Q: The target is an annexin from Pentapetalae: MATLIALDHPSPVGDAEALRKACQGWGTDEKAIISIIGHRNAVQRKLIRQAYEEIYHEDLVKRLESELSGDFEKAVNRWILDPADRDAVMANVAIKETIPDYRVIIEISCIRSPEELLAVKRAYQNRYKYNGDEINEALADSEADILHNVIKEKALNHEEIFRIVSTRSKAQLMATLNCFKDDHGSSITKHLVDDPADQYLLALRTAIRCINDPQKYYEKVMRNALNKAGTNEDALTRVIVTRAEKDLNEIKELYYKRNSVSLDHDVANETSGDYKEFLLTLLGKED

The starting design is a 65-residue minibinder: DEEEEEEIEVVNIFRRKFVSLLARLKSKKSFEIAVEFFERFLEGDFTEEELEELFEKTLKEIEKN

This is the structural model for those sequences.
């Protein structure tokens, strides 16, 4: 069940005019922006973008990007885009990071329905596909980043552990694992899985979780984002923005069941400012 | 819509193949190769046969690294 509280009969023209007013003059009226876009579903947001461009001959997404900053701007950007475009942008960023973000890639490939993933593919092609004689500047920028990141590789130490596991007898391996557990207080597989740089085992486990129980997976993502030293705002934004119109209510229920505090409470404690207010609005906070 | 059903089937094949690649990762390089498979899938239009060919090339490259 969705957490988004969408206005029943909004005026796209009225909304576009209100968003223009929020961006005019000295400074930006972020509370006005939240009160509008935080209560519009994907269809309604699309109509607002269309009305804004028709009236002002300007791309609303680019206007909001120029007016806003930080985590709030990132959240608004992901929210205001069509869902397929949002996923295409997130996939492109995740692919091109110095260490590709396997969580984003796997969520898009394994949690989205086949119809949703096809829509993401079409949006990705529209944004990033090379068109022969034409120059696609977003594609050129992203390909330059890809080449740069491939050159800046880091080595991971996973291969040494794999070598030991694959070359020992079963009896010797069992003896080694028992000694390791006795010496270090936990199994070697726990130490291996606890290594945050070990994308290989985490990627497979992530895919299994995403396929088997996506809501439980998302609950764990939110718990880790809020309950570790430092807050992972990118993970908070990703889950809230992509699930607010889908199943974020079930994720909130699981969070409360497992943590004995509401997701809203922990988000409010770990975030601040307009970013906090926007996330809480998408979580279903009434104004 | 028969054409959309074929595209959906290609998507389903991609998902199964991608998970299969994830089960075979053994280095940072092999992960980057699997991510390239995802990227190539997003960029291109594939028949089932063409996607199978891409997967087999990708798998061979992972096994080298």
């Amino acid at each position: 069940m969705a957490t988004l509280i969408a206005l029943d009969h909004p005026s796209p023209v009225g909304d576009a005019e209100a968003l223009r007013k929020a961006c005019q003059g000295w400074g930006t009226d972020e509370k006005a922006i939240i009160s509008i876009i935080g209560h519009r579903n994907a269809v309604q947001r699309k109509l607002i973008r269309q009305a804004y461009e028709e009236i002002y001959h300007e791309d609303l997404v680019k206007r909001l990007e120029s007016e806003l900053s930080g985590d709030f701007e990132k959240a608004v950007n992901r929210w205001i885009l069509d869902p397929a475009d949002r996923d295409a942008v997130m996939a492109n960023v995740a692919i091109k990071e110095t260490i590709p973000d396997y969580r984003v890639i796997i969520e898009i490939s394994c949690i989205r329905s086949p119809e949703e993933l096809l829509a993401v593919k079409r949006a990705y092609q529209n944004r990033y596909k090379y068109n022969g004689d034409e120059i696609n500047e977003a594609l050129a920028d992203s390909e330059a980043d890809i080449l740069h990141n491939v050159i800046k590789e880091k080595a991971l130490n996973h291969e040494e552990i794999f070598r030991i596991v694959s070359t020992r007898s079963k009896a010797q391996l069992m003896a080694t694992l028992n000694c390791f557990k006795d010496d270090h207080g936990s199994s070697i597989t726990k130490h291996l899985v606890d290594d945050p740089a070990d994308q290989y085992l985490l990627a497979l486990r992530t895919a299994i979780r995403c396929i088997n129980d996506p809501q439980k997976y998302y609950e764990k993502v939110m718990r880790n984002a809020l309950n570790k030293a430092g807050t992972n705002e990118d993970a908070l934004t990703r889950v809230i923005v992509t699930r607010a119109e889908k199943d974020l209510n079930e994720i909130k229920e699981l969070y409360y069941k497992r943590n004995s505090v509401s997701l809203d409470h922990d988000v409010a404690n770990e975030t601040s400012g307009d970013y906090k207010e926007f996330l809480l609005t998408l979580l279903g906070k009434e104004d | 819509d028969e054409e959309e059903e074929e595209e959906i089937e290609v998507v389903n094949i991609f998902r199964r193949k991608f998970v299969s690649l994830l089960a075979r990762l053994k280095s940072k390089k092999s992960f980057e190769i699997a991510v390239e498979f995802f990227e190539r899938f997003l960029e291109g239009d594939f028949t089932e046969e063409e996607l199978e060919e891409l997967f087999e090339k990708t798998l061979k490259e992972i096994e080298k690294n």

How does it sit?

A: Its first helix lies against target Pro114, Leu117 and Leu118, and its second against target Ile95, Pro100 and Ile105. The following loop hydrogen-bonds to target Lys121 and Gln125. These structures and all binding effects, however plausible, are computed rather than measured.

Q: Is Phe18→Gln + Leu22→Ala + Leu42→Ile predicted to make the binder stick better?

A: Originally, Phe18 rests on target Ile105 and Ser109, Leu22 on target Ile106, and Leu42 on target Lys121 and Tyr124. No, predicted binding is far worse. No reliable pose emerges, so lost hydrophobic packing is only a possible explanation.

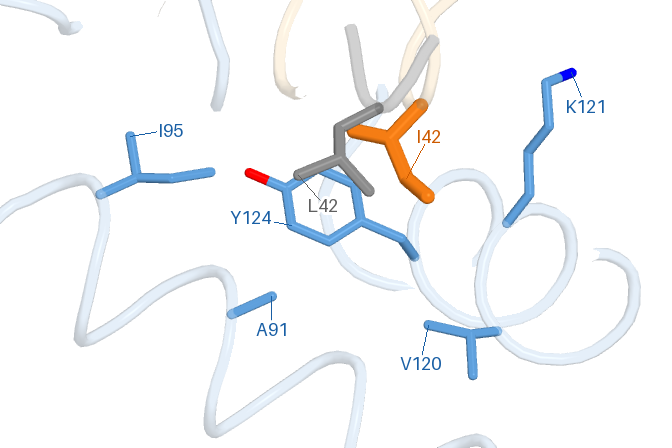
Leu42→Ile is shown with the old side chain gray, the new one orange, and target residues including Lys121 and Tyr124 blue. The close-ups each come from a single predicted structure, whose polar contacts are dashed; a bond that most other predictions lack is treated as absent in the text.

Q: True or false: with Phe31→Ala + Leu42→Ser, the variant is expected to bind less well than the starting design.

A: Phe31 touches target Pro100, Tyr102 and Tyr200, while Leu42 supplements its packing with a backbone hydrogen bond to target Gln125. True, it is predicted to bind far less well. The binder shifts, with Ala31 retaining only target Tyr102 and Ser42 only target Tyr124. Both smaller side chains probably leave surface uncovered.

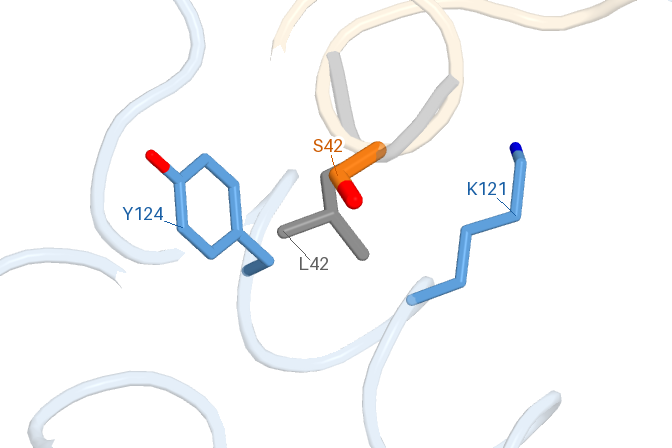
Leu42→Ser appears beside target Lys121 and Tyr124, with the old binder overlaid on the new pose.

Q: How would you characterise the outcome of Arg15→Lys + Phe18→Ile?

A: Arg15 hydrogen-bonds to the target backbone at Ser109 and Arg112 and touches Cys110; Phe18 meets target Ile105 and Ser109. Predicted binding improves, making this the incumbent, the design that further mutations build on. Lys15 keeps both bonds and lies against target Pro114 and Leu117, while Ile18 only grazes target Ser109. The slimmer pair may let the helix settle better, though neither mutation is isolated.

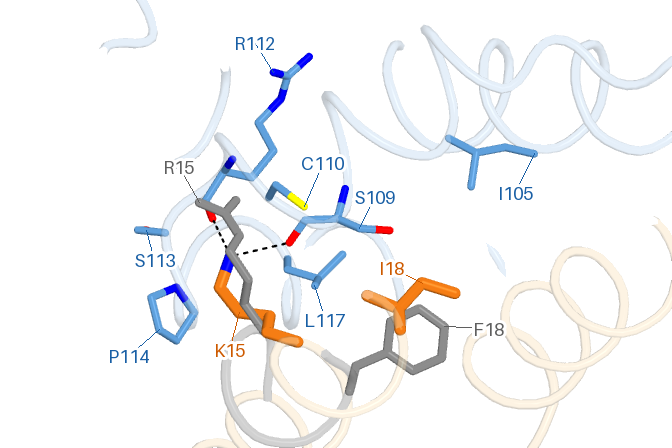
Arg15→Lys + Phe18→Ile is shown with target Ser109, Arg112, Pro114 and Leu117.

Q: Gain, loss or no change from Glu7→Asp + Lys57→Ile?

A: Glu7 touches target Leu118 and forms a salt bridge with target Arg122; Lys57 has no stable partner on the target. Essentially no change is predicted, so the incumbent stays. Asp7 preserves both interactions and Ile57 makes no lasting contact, suggesting that either acid serves at position 7.

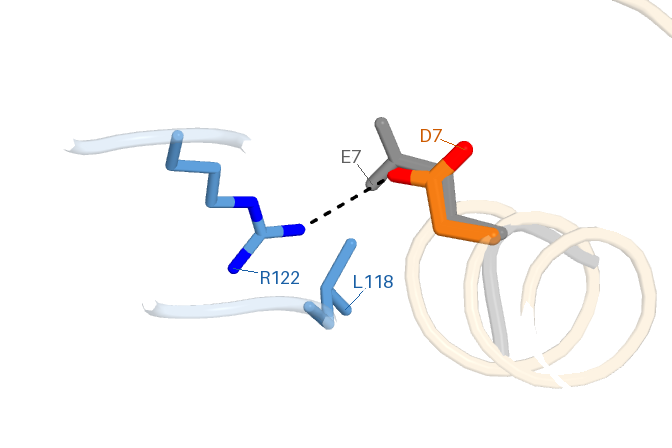
Glu7→Asp appears with target Leu118 and Arg122, with the old binder overlaid on the new pose.

Q: Is Glu4→Tyr + Arg24→Tyr + Glu43→Ala expected to help the binder stick?

A: Glu4 skims target Leu118 and Arg122, Arg24 has no regular contact, and Glu43 leans on target Tyr124 with a backbone hydrogen bond to Gln125. Yes, modelled binding improves, and all three mutations carry forward. In a shifted pose, Tyr4 covers target Leu118, Tyr24 brushes target Phe162, and Ala43 keeps the backbone bond. Binder Leu22 also reaches target Leu204. Added hydrophobic contact plausibly explains the combined gain.

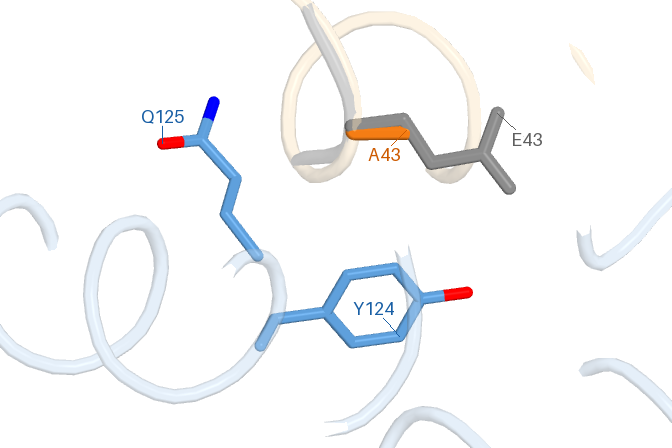
Glu43→Ala is shown near target Tyr124 and Gln125, with the old binder overlaid on the new pose.

Q: True or false: Leu42→Ala + Ala43→Arg weakens predicted binding relative to the incumbent.

A: Leu42 sits against target Lys121 and Tyr124, and both binder positions make backbone hydrogen bonds to target Gln125. True, computed binding is far weaker. Ala42 retains only target Tyr124. Arg43 reaches target Tyr124, Tyr128 and Tyr130, but brings its positive charge near target Lys96. Repulsion and the missing leucine may outweigh the new contacts.

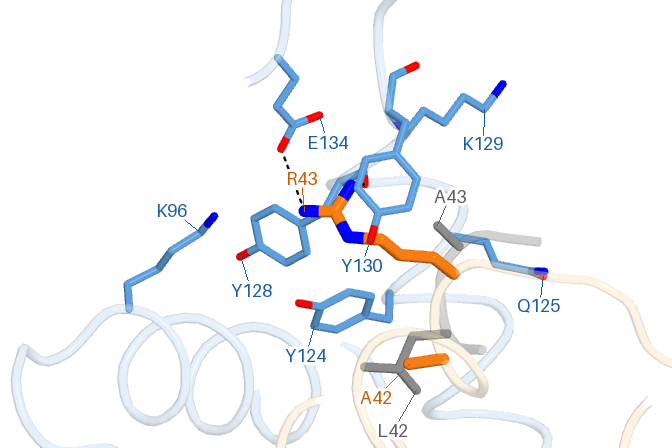
Leu42→Ala + Ala43→Arg appears among target Lys96, Tyr124, Gln125, Tyr128 and Tyr130.

Q: Characterise the outcome of Lys26→Gln + Glu36→Leu.

A: Lys26, in the first loop, grazes target Leu147 and Tyr200; Glu36, on helix 2, has no lasting target contact. Predicted binding is greatly impaired. Neither replacement engages the target, but the pose moves, separating binder Leu22 from target Leu204 and binder Leu25 from target Tyr200. Contacts at the mutated positions do not explain so large a loss.

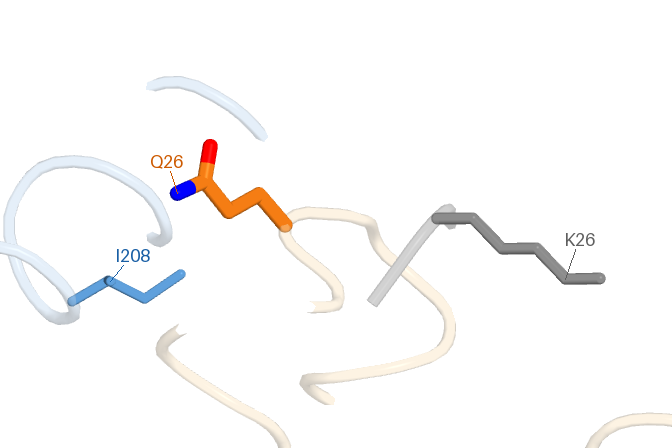
Lys26→Gln is shown with target Ile208, with the old binder overlaid on the new pose.

Q: Gain, loss or no change from Glu32→Tyr + Ile62→Val?

A: Neither Glu32 on helix 2 nor Ile62 on helix 3 consistently touches the target. No appreciable change is expected, and the incumbent stays. Tyr32 meets target Pro100 and hydrogen-bonds to the backbone of target Thr98, while Val62 remains unengaged. Extra contacts need not bring a predicted gain.

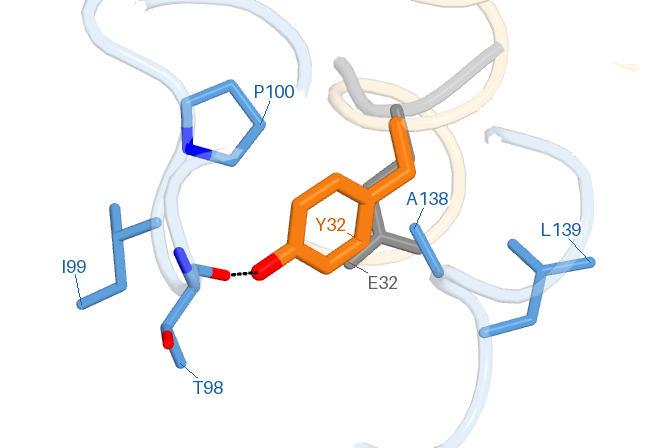
Glu32→Tyr appears beside target Thr98, Ile99 and Pro100.

Q: Is the binder predicted to hold on better with Phe38→Glu + Ala43→Ser?

A: Phe38, on helix 2, nestles against target Ala91, Ile95 and Ile105; Ala43 has its backbone bond to target Gln125. No, predicted binding is far worse. Ser43 keeps that bond, but Glu38 hardly reaches the target, and binder Phe41 and Leu42 lose their backbone bonds to it. Replacing an aromatic ring with a charge on this nonpolar patch is the likelier cause.

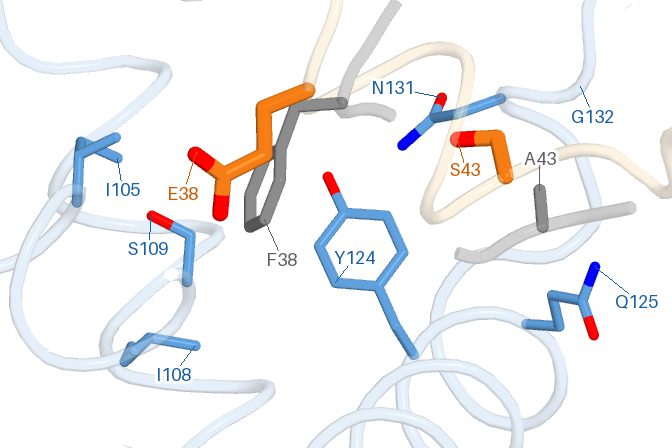
Phe38→Glu + Ala43→Ser is shown with target Ile105, Ser109, Tyr124 and Gln125.

Q: True or false: with Asn12→Phe + Phe31→Thr, modelled binding falls below the incumbent's.

A: Asn12 touches target Pro114, and Phe31 covers target Pro100 and Tyr102. True, the variant is expected to bind less well. Phe12 keeps the same partner, whereas Thr31 loses steady contact, which points to the missing ring at position 31.

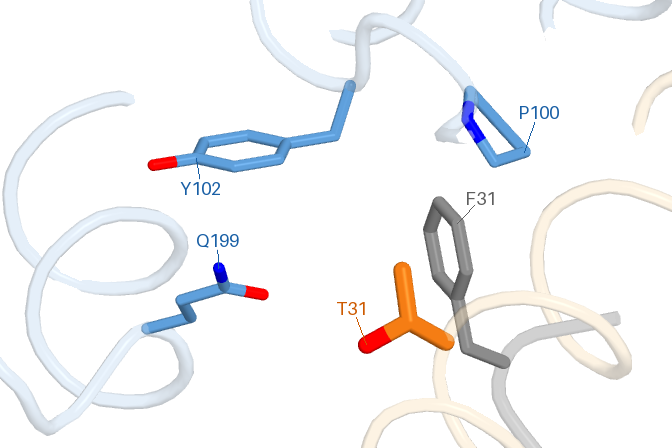
Phe31→Thr appears with target Pro100, Tyr102 and Gln199.

Q: What is the binding outcome of Phe31→Ser + Glu32→Met + Arg40→His?

A: Phe31 rests on target Pro100 and Tyr102, Glu32 is unengaged, and Arg40 forms a salt bridge with target Glu137. Modelled binding is impaired. Ser31 hydrogen-bonds to target Tyr102 but loses Pro100, Met32 adds no stable contact, and His40 lacks the salt bridge. The new bond probably cannot repay those losses.

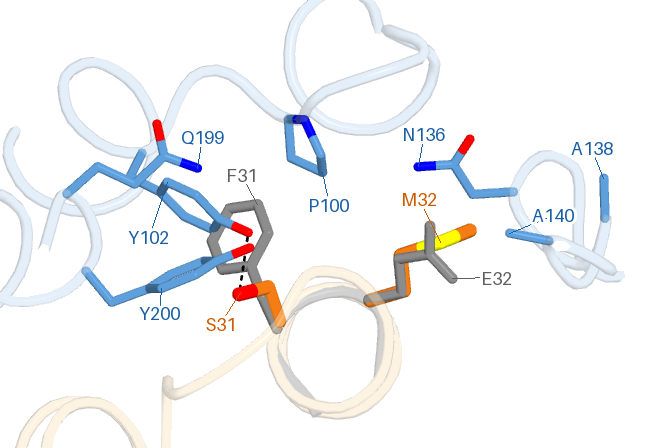
Phe31→Ser + Glu32→Met is shown with target residues including Pro100, Tyr102 and Tyr200.

Q: Gain, loss or no change from Ser20→Ile + Glu63→Leu?

A: Ser20, on helix 1, touches target Phe162; Glu63, on helix 3, has no steady partner. A gain is predicted, and this becomes the incumbent. Ile20 spans target His158 and Phe162, while Leu63 brushes target Lys154. As the pose adjusts, binder Arg16 meets target Phe162 and binder Lys17 forms a salt bridge with target Glu159. Isoleucine plausibly suits these rings better than serine, though Leu63 may contribute.

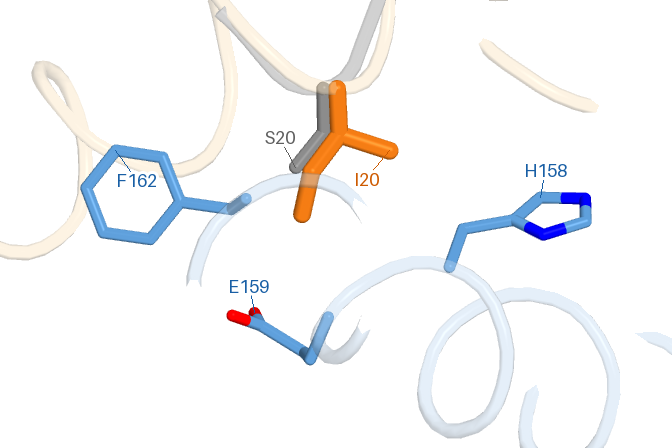
Ser20→Ile appears with target His158, Glu159 and Phe162, with the old binder overlaid on the new pose.

Q: Does Ile20→Val + Tyr24→Arg + Arg40→Asn tighten computed binding?

A: In the incumbent, Ile20 contacts target His158 and Phe162, Tyr24 lies on target His158 and Ile161, and Arg40 skims target Ala138 and Leu139. No, predicted binding worsens. Val20 keeps only target Phe162, and Asn40 touches target Leu139. Arg24 pairs with target Glu159, but binder Lys17 loses that partner. The variant seems to surrender packing while merely exchanging salt bridges.

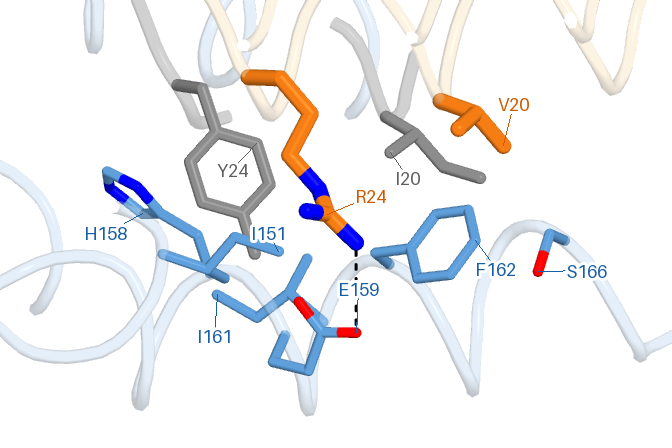
Ile20→Val + Tyr24→Arg is shown with target His158, Glu159, Ile161 and Phe162.

Q: True or false: with Ile20→Arg + Ser27→Tyr + Glu50→Phe, the variant is predicted to bind less well than the incumbent.

A: Ile20 covers target His158 and Phe162, Ser27 grazes target Tyr200, and Glu50 touches target Leu139. True, computed binding is far weaker. Tyr27 finds target Ile146, Leu147 and Ile151, but Arg20 leaves the two rings and Phe50 has no stable contact. The shifted binder also loses its salt bridge to target Glu159. Disrupted packing around position 20 probably contributes.

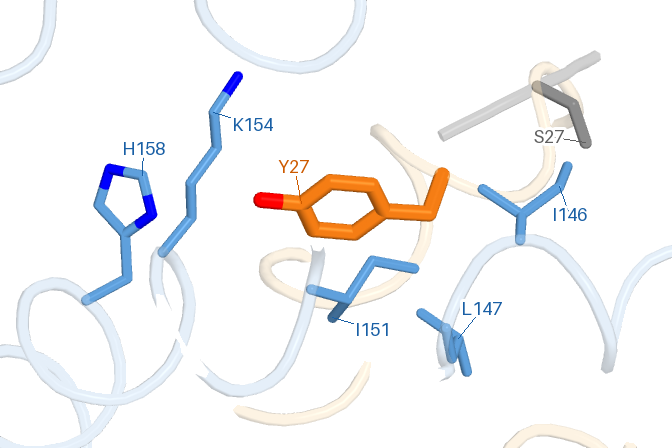
Ser27→Tyr appears with target Ile146, Leu147 and Ile151, with the old binder overlaid on the new pose.

Q: Which design is best overall?

A: The one carrying Glu4→Tyr + Arg15→Lys + Phe18→Ile + Ser20→Ile + Arg24→Tyr + Glu43→Ala + Glu63→Leu, predicted to bind far better than the start, with a confidently modelled interface.

Its sequence is: DEEYEEEIEVVNIFKRKIVILLAYLKSKKSFEIAVEFFERFLAGDFTEEELEELFEKTLKEILKN

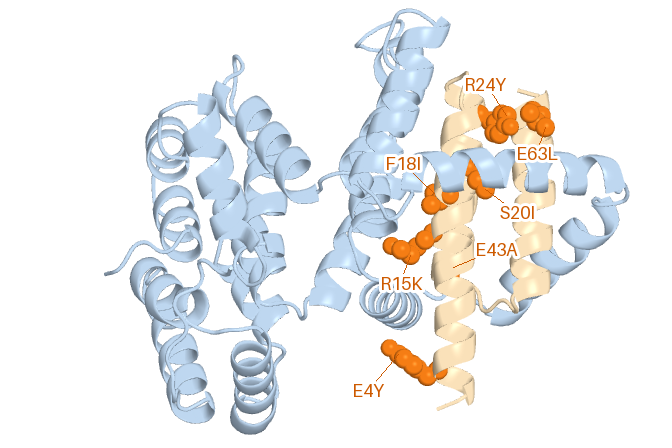
The whole final complex shows the target in pale blue, the binder in pale orange, and side chains that differ from the start as orange spheres.

Q: What does this target want from a binder?

A: On helix 1, the predictions favor nonpolar Ile8 and Val11 against target Pro114 and Leu118, an acid at position 7 facing target Arg122, and Lys15 bonding to the target backbone. Further along, they favor Ile20 and Tyr24 over target His158, Ile161 and Phe162, and Leu22 against target Leu204.

On helix 2, they favor aromatic Phe31 and Phe38 over the patches around target Pro100 and Ile95, and Leu42 against target Lys121 and Tyr124. Position 43 can be small, with the surrounding backbone bonding to target Lys121 and Gln125.

They disfavor shrinking binder positions 20, 31 or 42, placing charge at 20 or 38, and bringing a positive side chain near target Lys96. Because every variant combines mutations, these individual preferences remain inferences.